# Side-chain edits in a nanobody modelled against replication protein A 14 kDa subunit B

A phenylalanine one residue from the target's C-terminus marked a largely hydrophobic site, which it shared with other aromatic rings and two helical leucines. The target was replication protein A 14 kDa subunit B from Pentapetalae, and the binder was a 124-residue nanobody. All structures and binding effects described here came from computation, not measurement.

Target sequence: MDTSSPAAFVNGALLRRYIGQKVRAVVQVIRSDIGSVTGKSSDDQQIVVKGSPPPSLTTYLEVIGIAESENTIRAEVWTNFGDNFDAQNYNELCKLANGEFRHMFI

Starting nanobody: EVQLLESGGGLVQPGGSLRLSCAASGFFFFAFSMSWVRQAPGKGPEWVSGIRALTGTTYYARSVEGRFTISRDNSKNTLYLQMNSLRAEDTAVYYCAKSRNFFGRPGMPAIDHRGQGTLVTVSS

Here is the predicted structure of the unmutated complex.
């Protein structure tokens, strides 16, 4: 996997700031369709993740990929996170990563 | 400045139990995976257990699996290790350790800070 460019930590509200850029998000899987996964972000926004997901999915799924729109990510890497995830603290992490402590994430 | 302060070590008989605590400060504790590492006399450091930030996924070295339980309390910035069924070979200084990257998998290569340690002695 190409990791030379860090993926920005985003939730649903932040996705629009990174259109065309590499992002990292966590979604709660709602459904899996041919060529996509529809999920709920840590801040309760619907996100469509395009691509071929792993054969089995856990409740929470990390996606690294390219933001294509305010609600769409084209996946490059999928990671199953299991059935437990602290969405509220993930939103706090996103706020830190995109605010005054941004330099600590690059 | 990252500070990790271990407590709860002591002398215990084989088969006994101890609970270690680690008070953390100087970083956003909730965002980092944490580990316990131990070092027995005359041996190199051994990774014992880790817990991943945000998912709570726990990991254990084979030598302690089933006997030790790692946990964390983000409201208290505290990491715990419950040690049951202790054996003489568990005698070591136990270190609380912080992973370097946000949200990363815990493990020895990921560690960037550790505390001064707390001594656990298991003897009959």
């Amino acid at each position: 996997m190409d990791t030379s460019s860090p993926a920005a930590f985003v939730n649903g509200a932040l996705l629009r700031r990174y259109i065309g850029q590499k992002v990292r998000a966590v979604v709660q899987v709602i459904r899996s369709d041919i060529g996509s996964v529809t999920g709920k972000s840590s801040d309760d926004q619907q996100i469509v993740v395009k691509g071929s997901p792993p054969p089995s999915l856990t409740t929470y799924l990390e996606v690294i990929g390219i933001a294509e729109s305010e609600n769409t990510i084209r996946a490059e890497v999928w990671t199953n996170f299991g059935d437990n995830f602290d969405a509220q603290n993930y939103n706090e992490l996103c706020k830190l990563a995109n605010g005054e402590f941004r330099h600590m994430f690059i | 400045e990252v500070q990790l302060l271990e407590s709860g070590g002591g002398l215990v008989q084989p088969g006994g139990s101890l609970r270690l605590s680690c008070a953390a400060s100087g970083f956003f504790f909730f965002a980092f995976s944490m580990s316990w590492v131990r070092q027995a006399p005359g041996k190199g450091p051994e990774w014992v257990s880790g817990i991943r930030a945000l998912t709570g996924t726990t990991y254990y070295a084979r030598s302690v699996e089933g006997r030790f339980t790692i946990s964390r309390d983000n409201s208290k910035n505290t990491l715990y290790l419950q040690m049951n069924s202790l054996r003489a070979e568990d005698t070591a200084v136990y270190y609380c350790a912080k992973s370097r990257n946000f949200f990363g998998r815990p493990g020895m290569p990921a560690i960037d800070h550790r505390g001064q340690g707390t001594l656990v002695t298991v003897s009959s």

Residues were numbered sequentially along each chain, not by an antibody scheme. The nanobody met the target through its three binding loops, CDR1, CDR2 and CDR3. Each step edited the working design, meaning the best variant up to that point, and was compared with it.

Step 1. Arg52→His changed a CDR2 residue that lay against target Phe81. The complex was predicted to form less readily, and the edit was dropped. No reliable pose emerged, but histidine may have been too short to reach the target ring as arginine had.

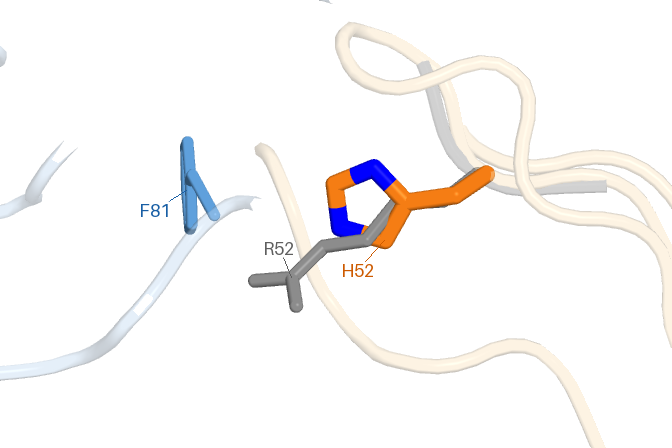
Arg52→His near target Phe81, with the old side chain gray, the new one orange and target residues blue. Each close-up shows one of several predicted models, with close polar atoms joined by dashes; the text follows the consensus of the predictions, so the two can differ.

Step 2. Phe28→Gly and Phe30→Ser removed two CDR1 rings, the first touching target Leu96 and Phe101, the second target Asn89, Glu92, Leu93 and Leu96. The modelled grip was far worse, and both rings were retained. The variant could not be placed with confidence, plausibly because so much nonpolar cover for the target helix was gone.

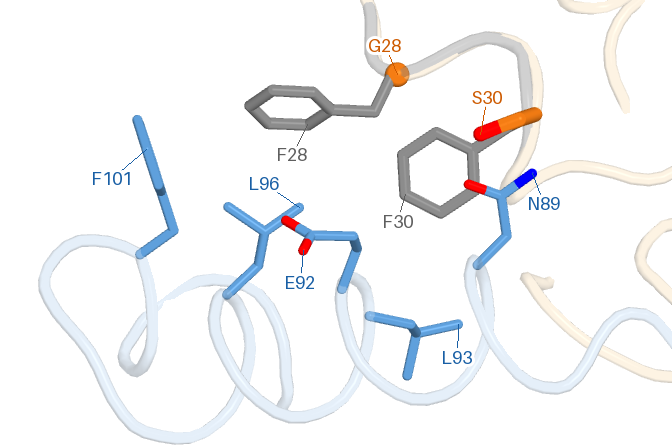
Phe28→Gly and Phe30→Ser, laid onto the earlier pose, with target Asn89, Glu92, Leu93, Leu96 and Phe101.

Step 3. Asn101→Asp and Phe102→Ala altered CDR3, where the asparagine had no steady partner and the phenylalanine touched target Phe9, Leu93 and Phe105. The variant was predicted to bind far more tightly and became the working design. Asp101 made no steady contact, while Ala102 kept target Phe9 and Phe105. In CDR1, Phe28 gained target Met104 and Phe105, and Phe32 also reached target Phe105. Removing the ring may have let CDR1 settle closer, although neither edit was tested alone.

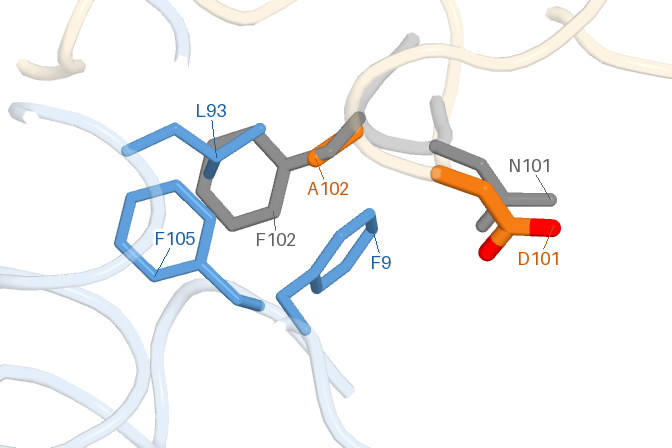
Asn101→Asp and Phe102→Ala with target Phe9, Leu93 and Phe105.

Step 4. Phe30→Trp enlarged the ring on the target helix, and Leu54→Ile changed a CDR2 residue that touched target Phe85, Asp86, Asn89 and Tyr90, with a backbone-to-backbone hydrogen bond to Asp86. Predicted binding deteriorated sharply, and the pair was discarded. No dependable pose was obtained, and this step alone could not apportion the loss.

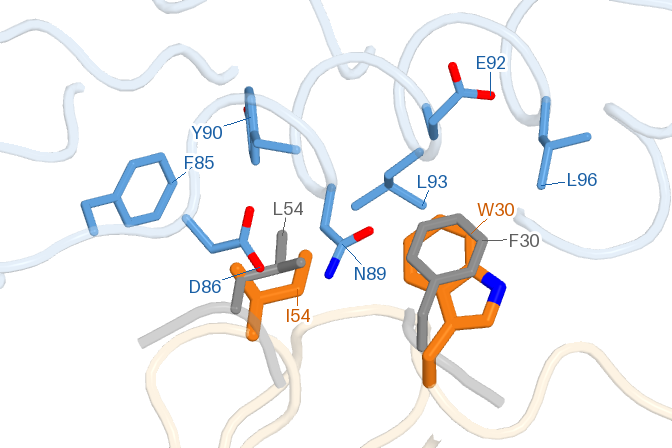
Phe30→Trp and Leu54→Ile with target Phe85, Asp86, Asn89, Tyr90, Glu92, Leu93 and Leu96.

Step 5. Phe28→Val and Phe30→Asn replaced one ring now touching target Leu96, Phe101, Met104 and Phe105, and another lying along the target helix. The variant was computed to be far inferior and was set aside. Its placement was uncertain, but a small branched residue and a polar amide probably could not replace two broad aromatic surfaces.

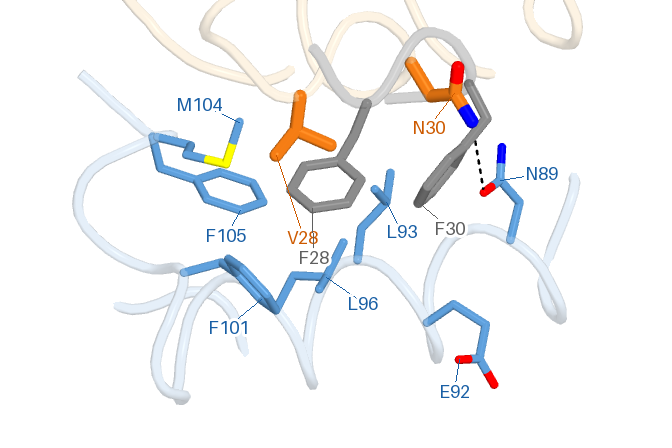
Phe28→Val and Phe30→Asn with target Asn89, Glu92, Leu93, Leu96, Phe101, Met104 and Phe105.

Step 6. Phe103→Ser removed a CDR3 ring that sat among target Phe9, Val26, Phe81, Phe85 and Tyr90. Calculations indicated that the edit favored complex formation, and it was carried forward. Ser103 only grazed target Phe9, Glu62, Phe81 and Leu93, and binder Leu54 lost its packing against target Asp86 while keeping the hydrogen bond. These sparser contacts did not explain the gain; the rigid ring may have fitted awkwardly.

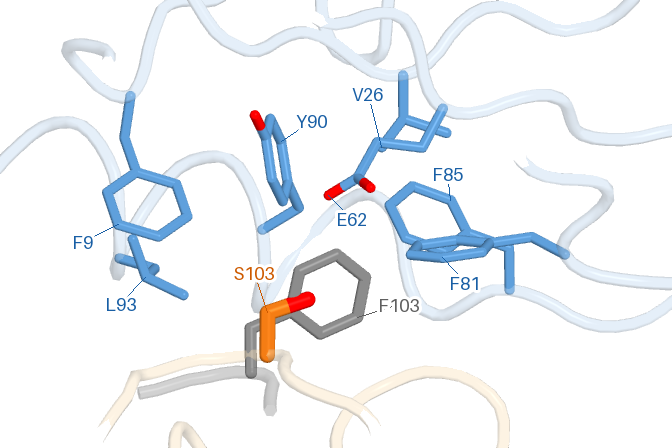
Phe103→Ser with target Phe9, Val26, Glu62, Phe81, Phe85, Tyr90 and Leu93.

Step 7. Leu54→Ile, now alone, reshaped the residue that rested on target Phe85, Asn89 and Tyr90 and hydrogen-bonded to target Asp86. The complex was expected to form far less readily, so leucine stayed. There was no trustworthy pose to inspect. Isoleucine branches closer to the backbone than leucine, which may have disturbed both the packing and the hydrogen bond, and this edit could have sufficed for the loss in step 4.

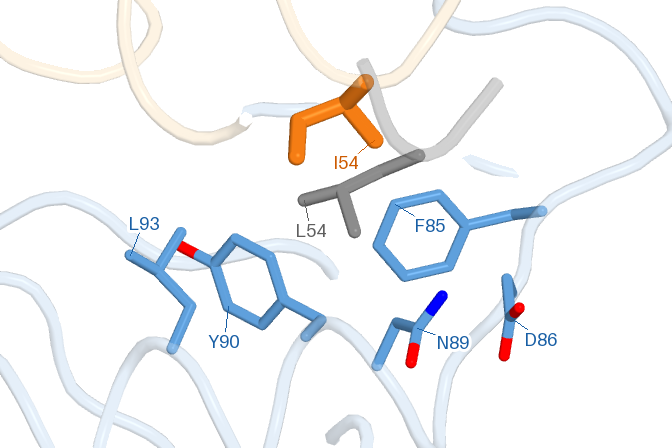
Leu54→Ile with target Phe85, Asp86, Asn89, Tyr90 and Leu93.

Step 8. Ala31→Val in CDR1 and Ala102→Pro in CDR3 enlarged two alanines, the first touching target Leu93 and the second target Phe9 and Phe105. The predicted grip was far worse, and neither edit was kept. Pro102 had the same partners as alanine, and Val31 added target Phe105, but binder Phe28 and Phe32 both lost that residue. The added bulk may have held the CDR1 rings away from it.

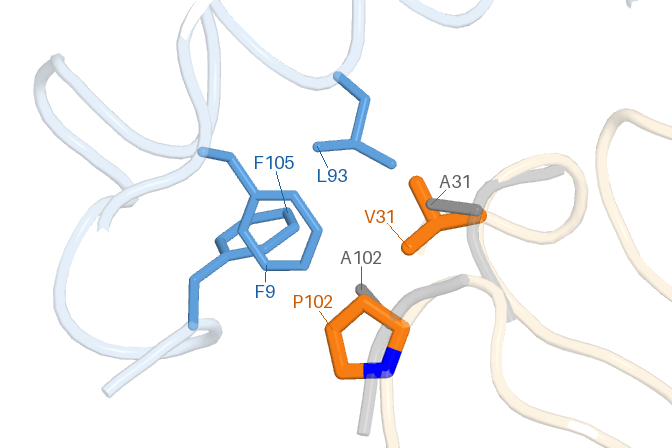
Ala31→Val and Ala102→Pro with target Phe9, Leu93 and Phe105.

Step 9. Phe30→His and Arg52→Ile changed the binder's contacts with the target helix and with target Phe81, respectively. The variant was predicted to bind far less tightly and was dropped. Modelling gave no clear pose. A more polar ring may have suited the helical leucines poorly, and isoleucine may have lacked arginine's reach, but the two effects were not separated.

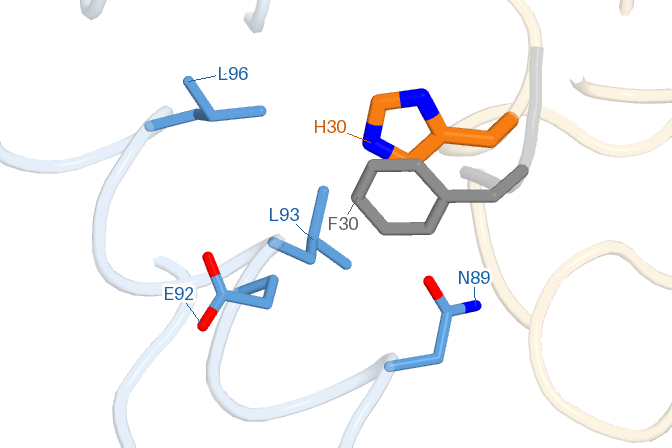
Phe30→His with target Asn89, Glu92, Leu93 and Leu96.

Step 10. Arg52→Glu reversed the charge of the side chain lying on target Phe81. Computed binding deteriorated, and arginine was retained. Glu52 found no steady partner, although binder Ser103 now packed against target Phe9. A shorter, negative side chain was probably a poor match for an aromatic face, against which arginine's flat, positive end can stack.

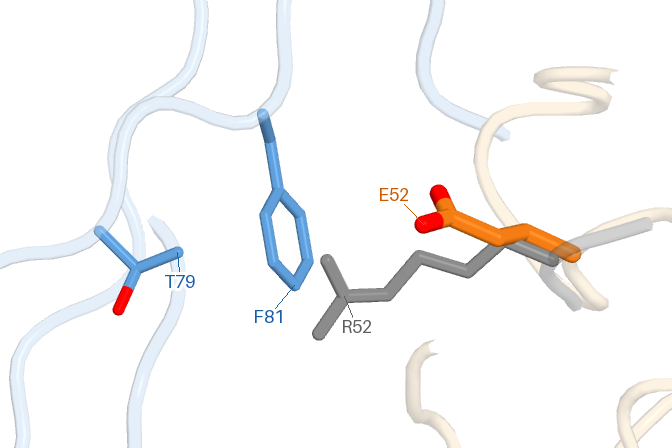
Arg52→Glu with target Thr79 and Phe81.

Step 11. Asp101→Gln and Ser103→Leu edited CDR3, where the aspartate had no steady contact and the serine only brushed target Phe9, Glu62, Phe81 and Leu93. The variant was predicted to be superior and became the working design. Leu103 packed against target Phe9, Phe81 and Tyr90, Gln101 lightly touched target Arg24, and binder Leu54 regained its packing on target Asp86. Leucine plausibly filled the aromatic pocket more comfortably than phenylalanine had, though removing the charge at binder position 101 may also have helped.

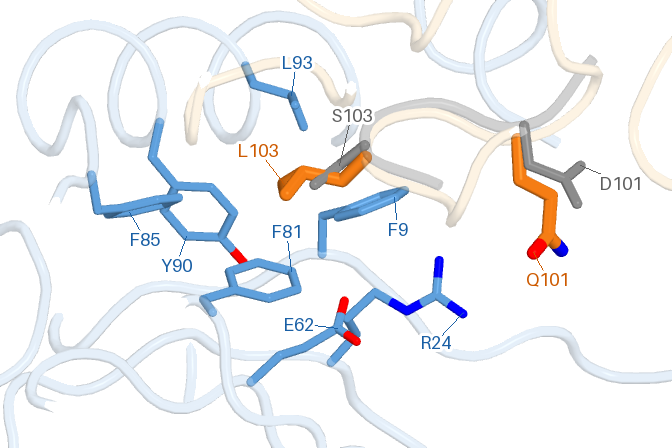
Asp101→Gln and Ser103→Leu with target Phe9, Arg24, Glu62, Phe81, Phe85, Tyr90 and Leu93.

Step 12. Ala31→Val and Thr55→Ile enlarged the alanine on target Leu93 and a CDR2 threonine on target Phe81 and Phe85. The modelled complex formed far less readily, and both edits were discarded. Ile55 kept the threonine's partners, but binder Leu103 lost target Phe81. As in step 8, Val31 reached target Phe105 while binder Phe28 and Phe32 lost it, which suggested crowding by valine without isolating it as the cause.

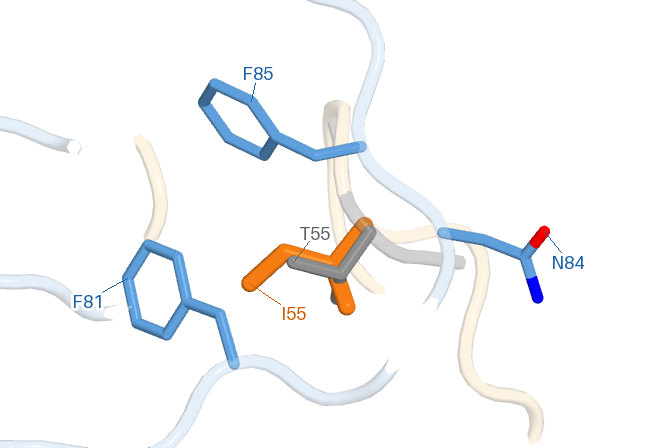
Thr55→Ile with target Phe81, Asn84 and Phe85.

Step 13. Phe30→Leu and Ala102→Leu replaced the ring on the target helix and the methyl group against target Phe9 and Phe105. The computed grip was far worse, and the working design stood. No pose was secure enough to read, but lost surface at binder position 30 and crowding at 102 were both possible causes.

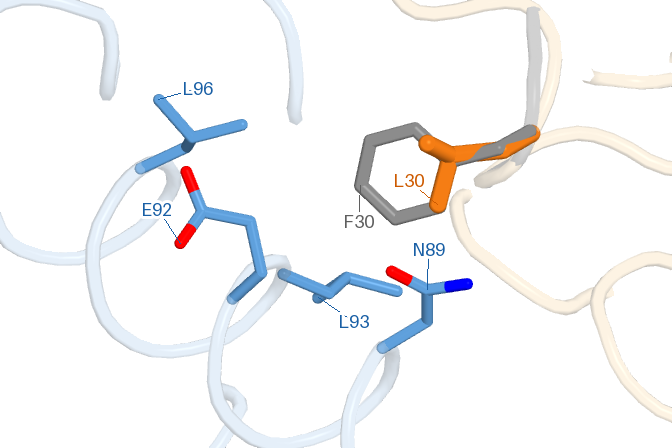
Phe30→Leu, laid onto the earlier pose, with target Asn89, Glu92, Leu93 and Leu96.

Step 14. Phe30→Leu alone replaced the ring spanning target Asn89, Glu92, Leu93 and Leu96. The variant was expected to bind far less tightly and was not kept. Leu30 touched only target Asn89. Hydrophobicity alone therefore seemed insufficient, and a broad ring was probably needed to bridge successive turns of the helix.

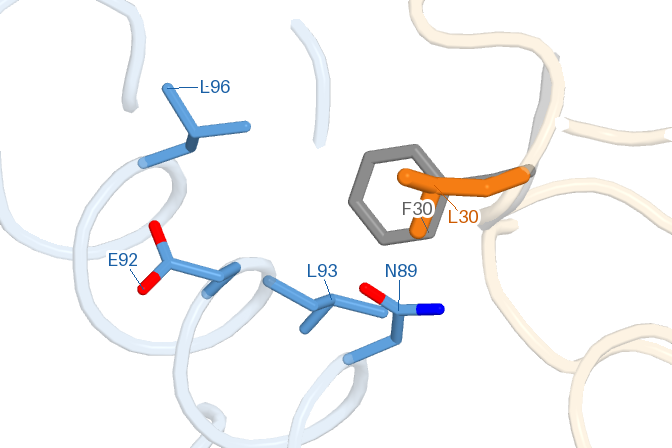
Phe30→Leu with target Asn89, Glu92, Leu93 and Leu96.

Step 15. Arg52→Leu and Gln101→Trp changed one residue resting on target Phe81 and another grazing target Arg24. Predicted binding deteriorated, and the pair was dropped. Trp101 reached target Ser4 and Ile106, whereas Leu52 had no steady contact. The new packing near the target's termini apparently did not offset the loss at target Phe81.

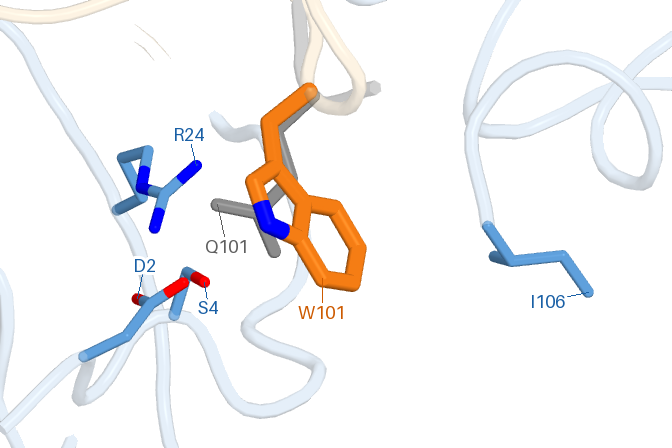
Gln101→Trp with target Asp2, Ser4, Arg24 and Ile106.

Step 16. Phe30→Trp, this time alone, enlarged the ring on target Asn89, Glu92, Leu93 and Leu96. The variant was predicted to be on par with the working design, which was left unchanged. Trp30 kept the same partners, suggesting that the helix accepted either large aromatic residue and pointing again to Leu54→Ile as the liability in step 4.

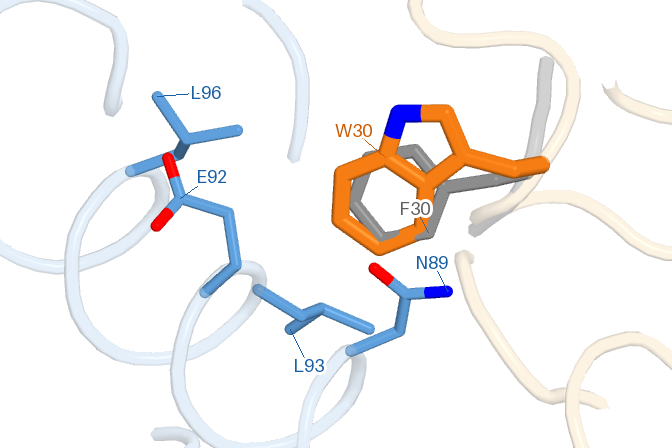
Phe30→Trp with target Asn89, Glu92, Leu93 and Leu96.

Step 17. Arg52→Tyr and Thr55→Val edited two CDR2 residues on target Phe81, the threonine also touching target Phe85. Calculations indicated that the pair was roughly neutral toward complex formation, and it was not adopted. Both new residues preserved those contacts. Tyrosine may have supplied a long, flat surface like arginine's, while valine closely matched threonine in shape.

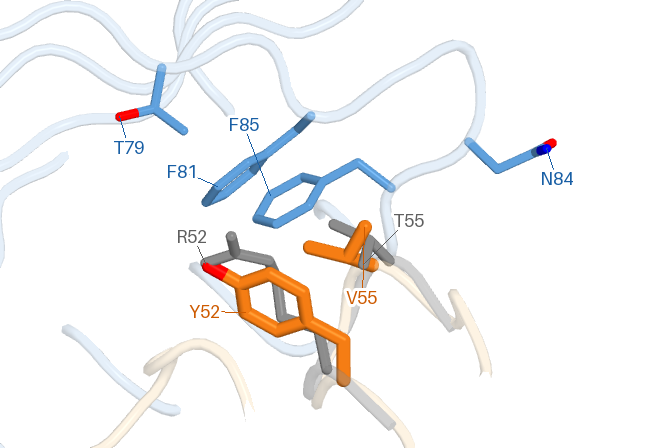
Arg52→Tyr and Thr55→Val with target Thr79, Phe81, Asn84 and Phe85.

Step 18. Gln101→Asn shortened the residue brushing target Arg24, and Ala102→Val enlarged the one against target Phe9 and Phe105. The complex was predicted to form less readily, and neither edit was kept. Asn101 had no steady partner, and Val102 added target Leu93, but binder Leu103 lost target Phe9. The valine may have displaced its neighbor, although the edits were not separated.

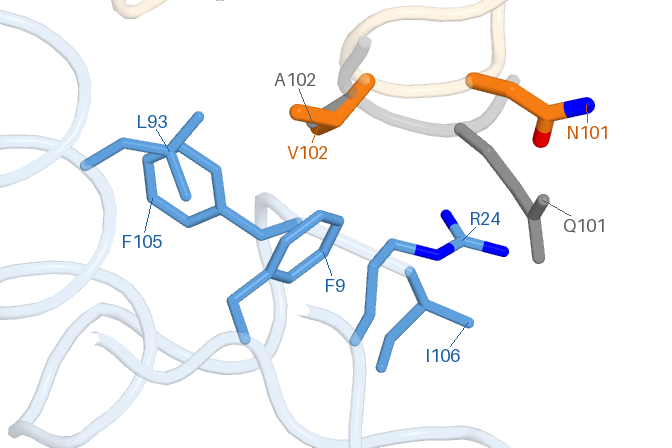
Gln101→Asn and Ala102→Val with target Phe9, Arg24, Leu93, Phe105 and Ile106.

The best design overall was the variant from step 11, which differed from the start by Asn101→Gln, Phe102→Ala and Phe103→Leu. It was predicted to bind far better than the starting nanobody, and its interface was modelled with confidence.

Final nanobody: EVQLLESGGGLVQPGGSLRLSCAASGFFFFAFSMSWVRQAPGKGPEWVSGIRALTGTTYYARSVEGRFTISRDNSKNTLYLQMNSLRAEDTAVYYCAKSRQALGRPGMPAIDHRGQGTLVTVSS

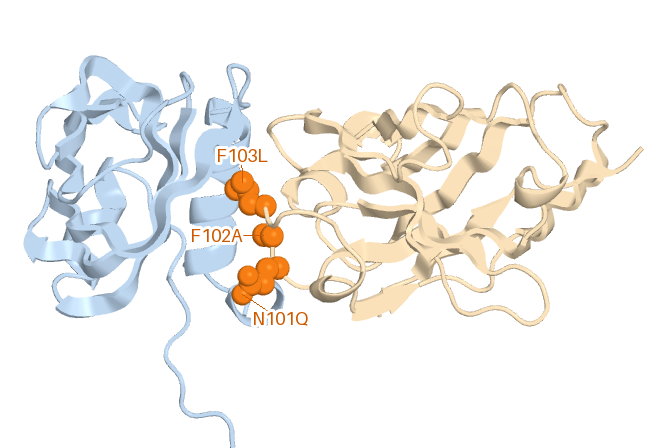
The final complex, with the target pale blue, the binder pale orange and side chains that differ from the start as orange spheres.

In CDR1, the predictions favored a large aromatic residue, phenylalanine or tryptophan, at position 30 across the target helix; leucine was a poor substitute. They also favored keeping binder Phe28 against target Leu96, Phe101, Met104 and Phe105, and a small Ala31 that left binder Phe28 and Phe32 access to target Phe105, although positions 28 and 31 were edited only alongside others. In CDR2, they favored Leu54, with its backbone hydrogen bond to target Asp86, strongly over isoleucine. Binder position 52 did best with a long, flat side chain on target Phe81, either arginine with Thr55 or tyrosine with Val55. In CDR3, the preferred combination was a lightly engaged Gln101, a small Ala102 and a medium-sized, nonpolar Leu103 among target Phe9, Phe81 and Tyr90. Overall, the predictions argued against stripping the CDR1 rings, shortening binder residue 52, branching residue 54 next to the backbone, adding bulk at 31 or 102, or placing phenylalanine at 103.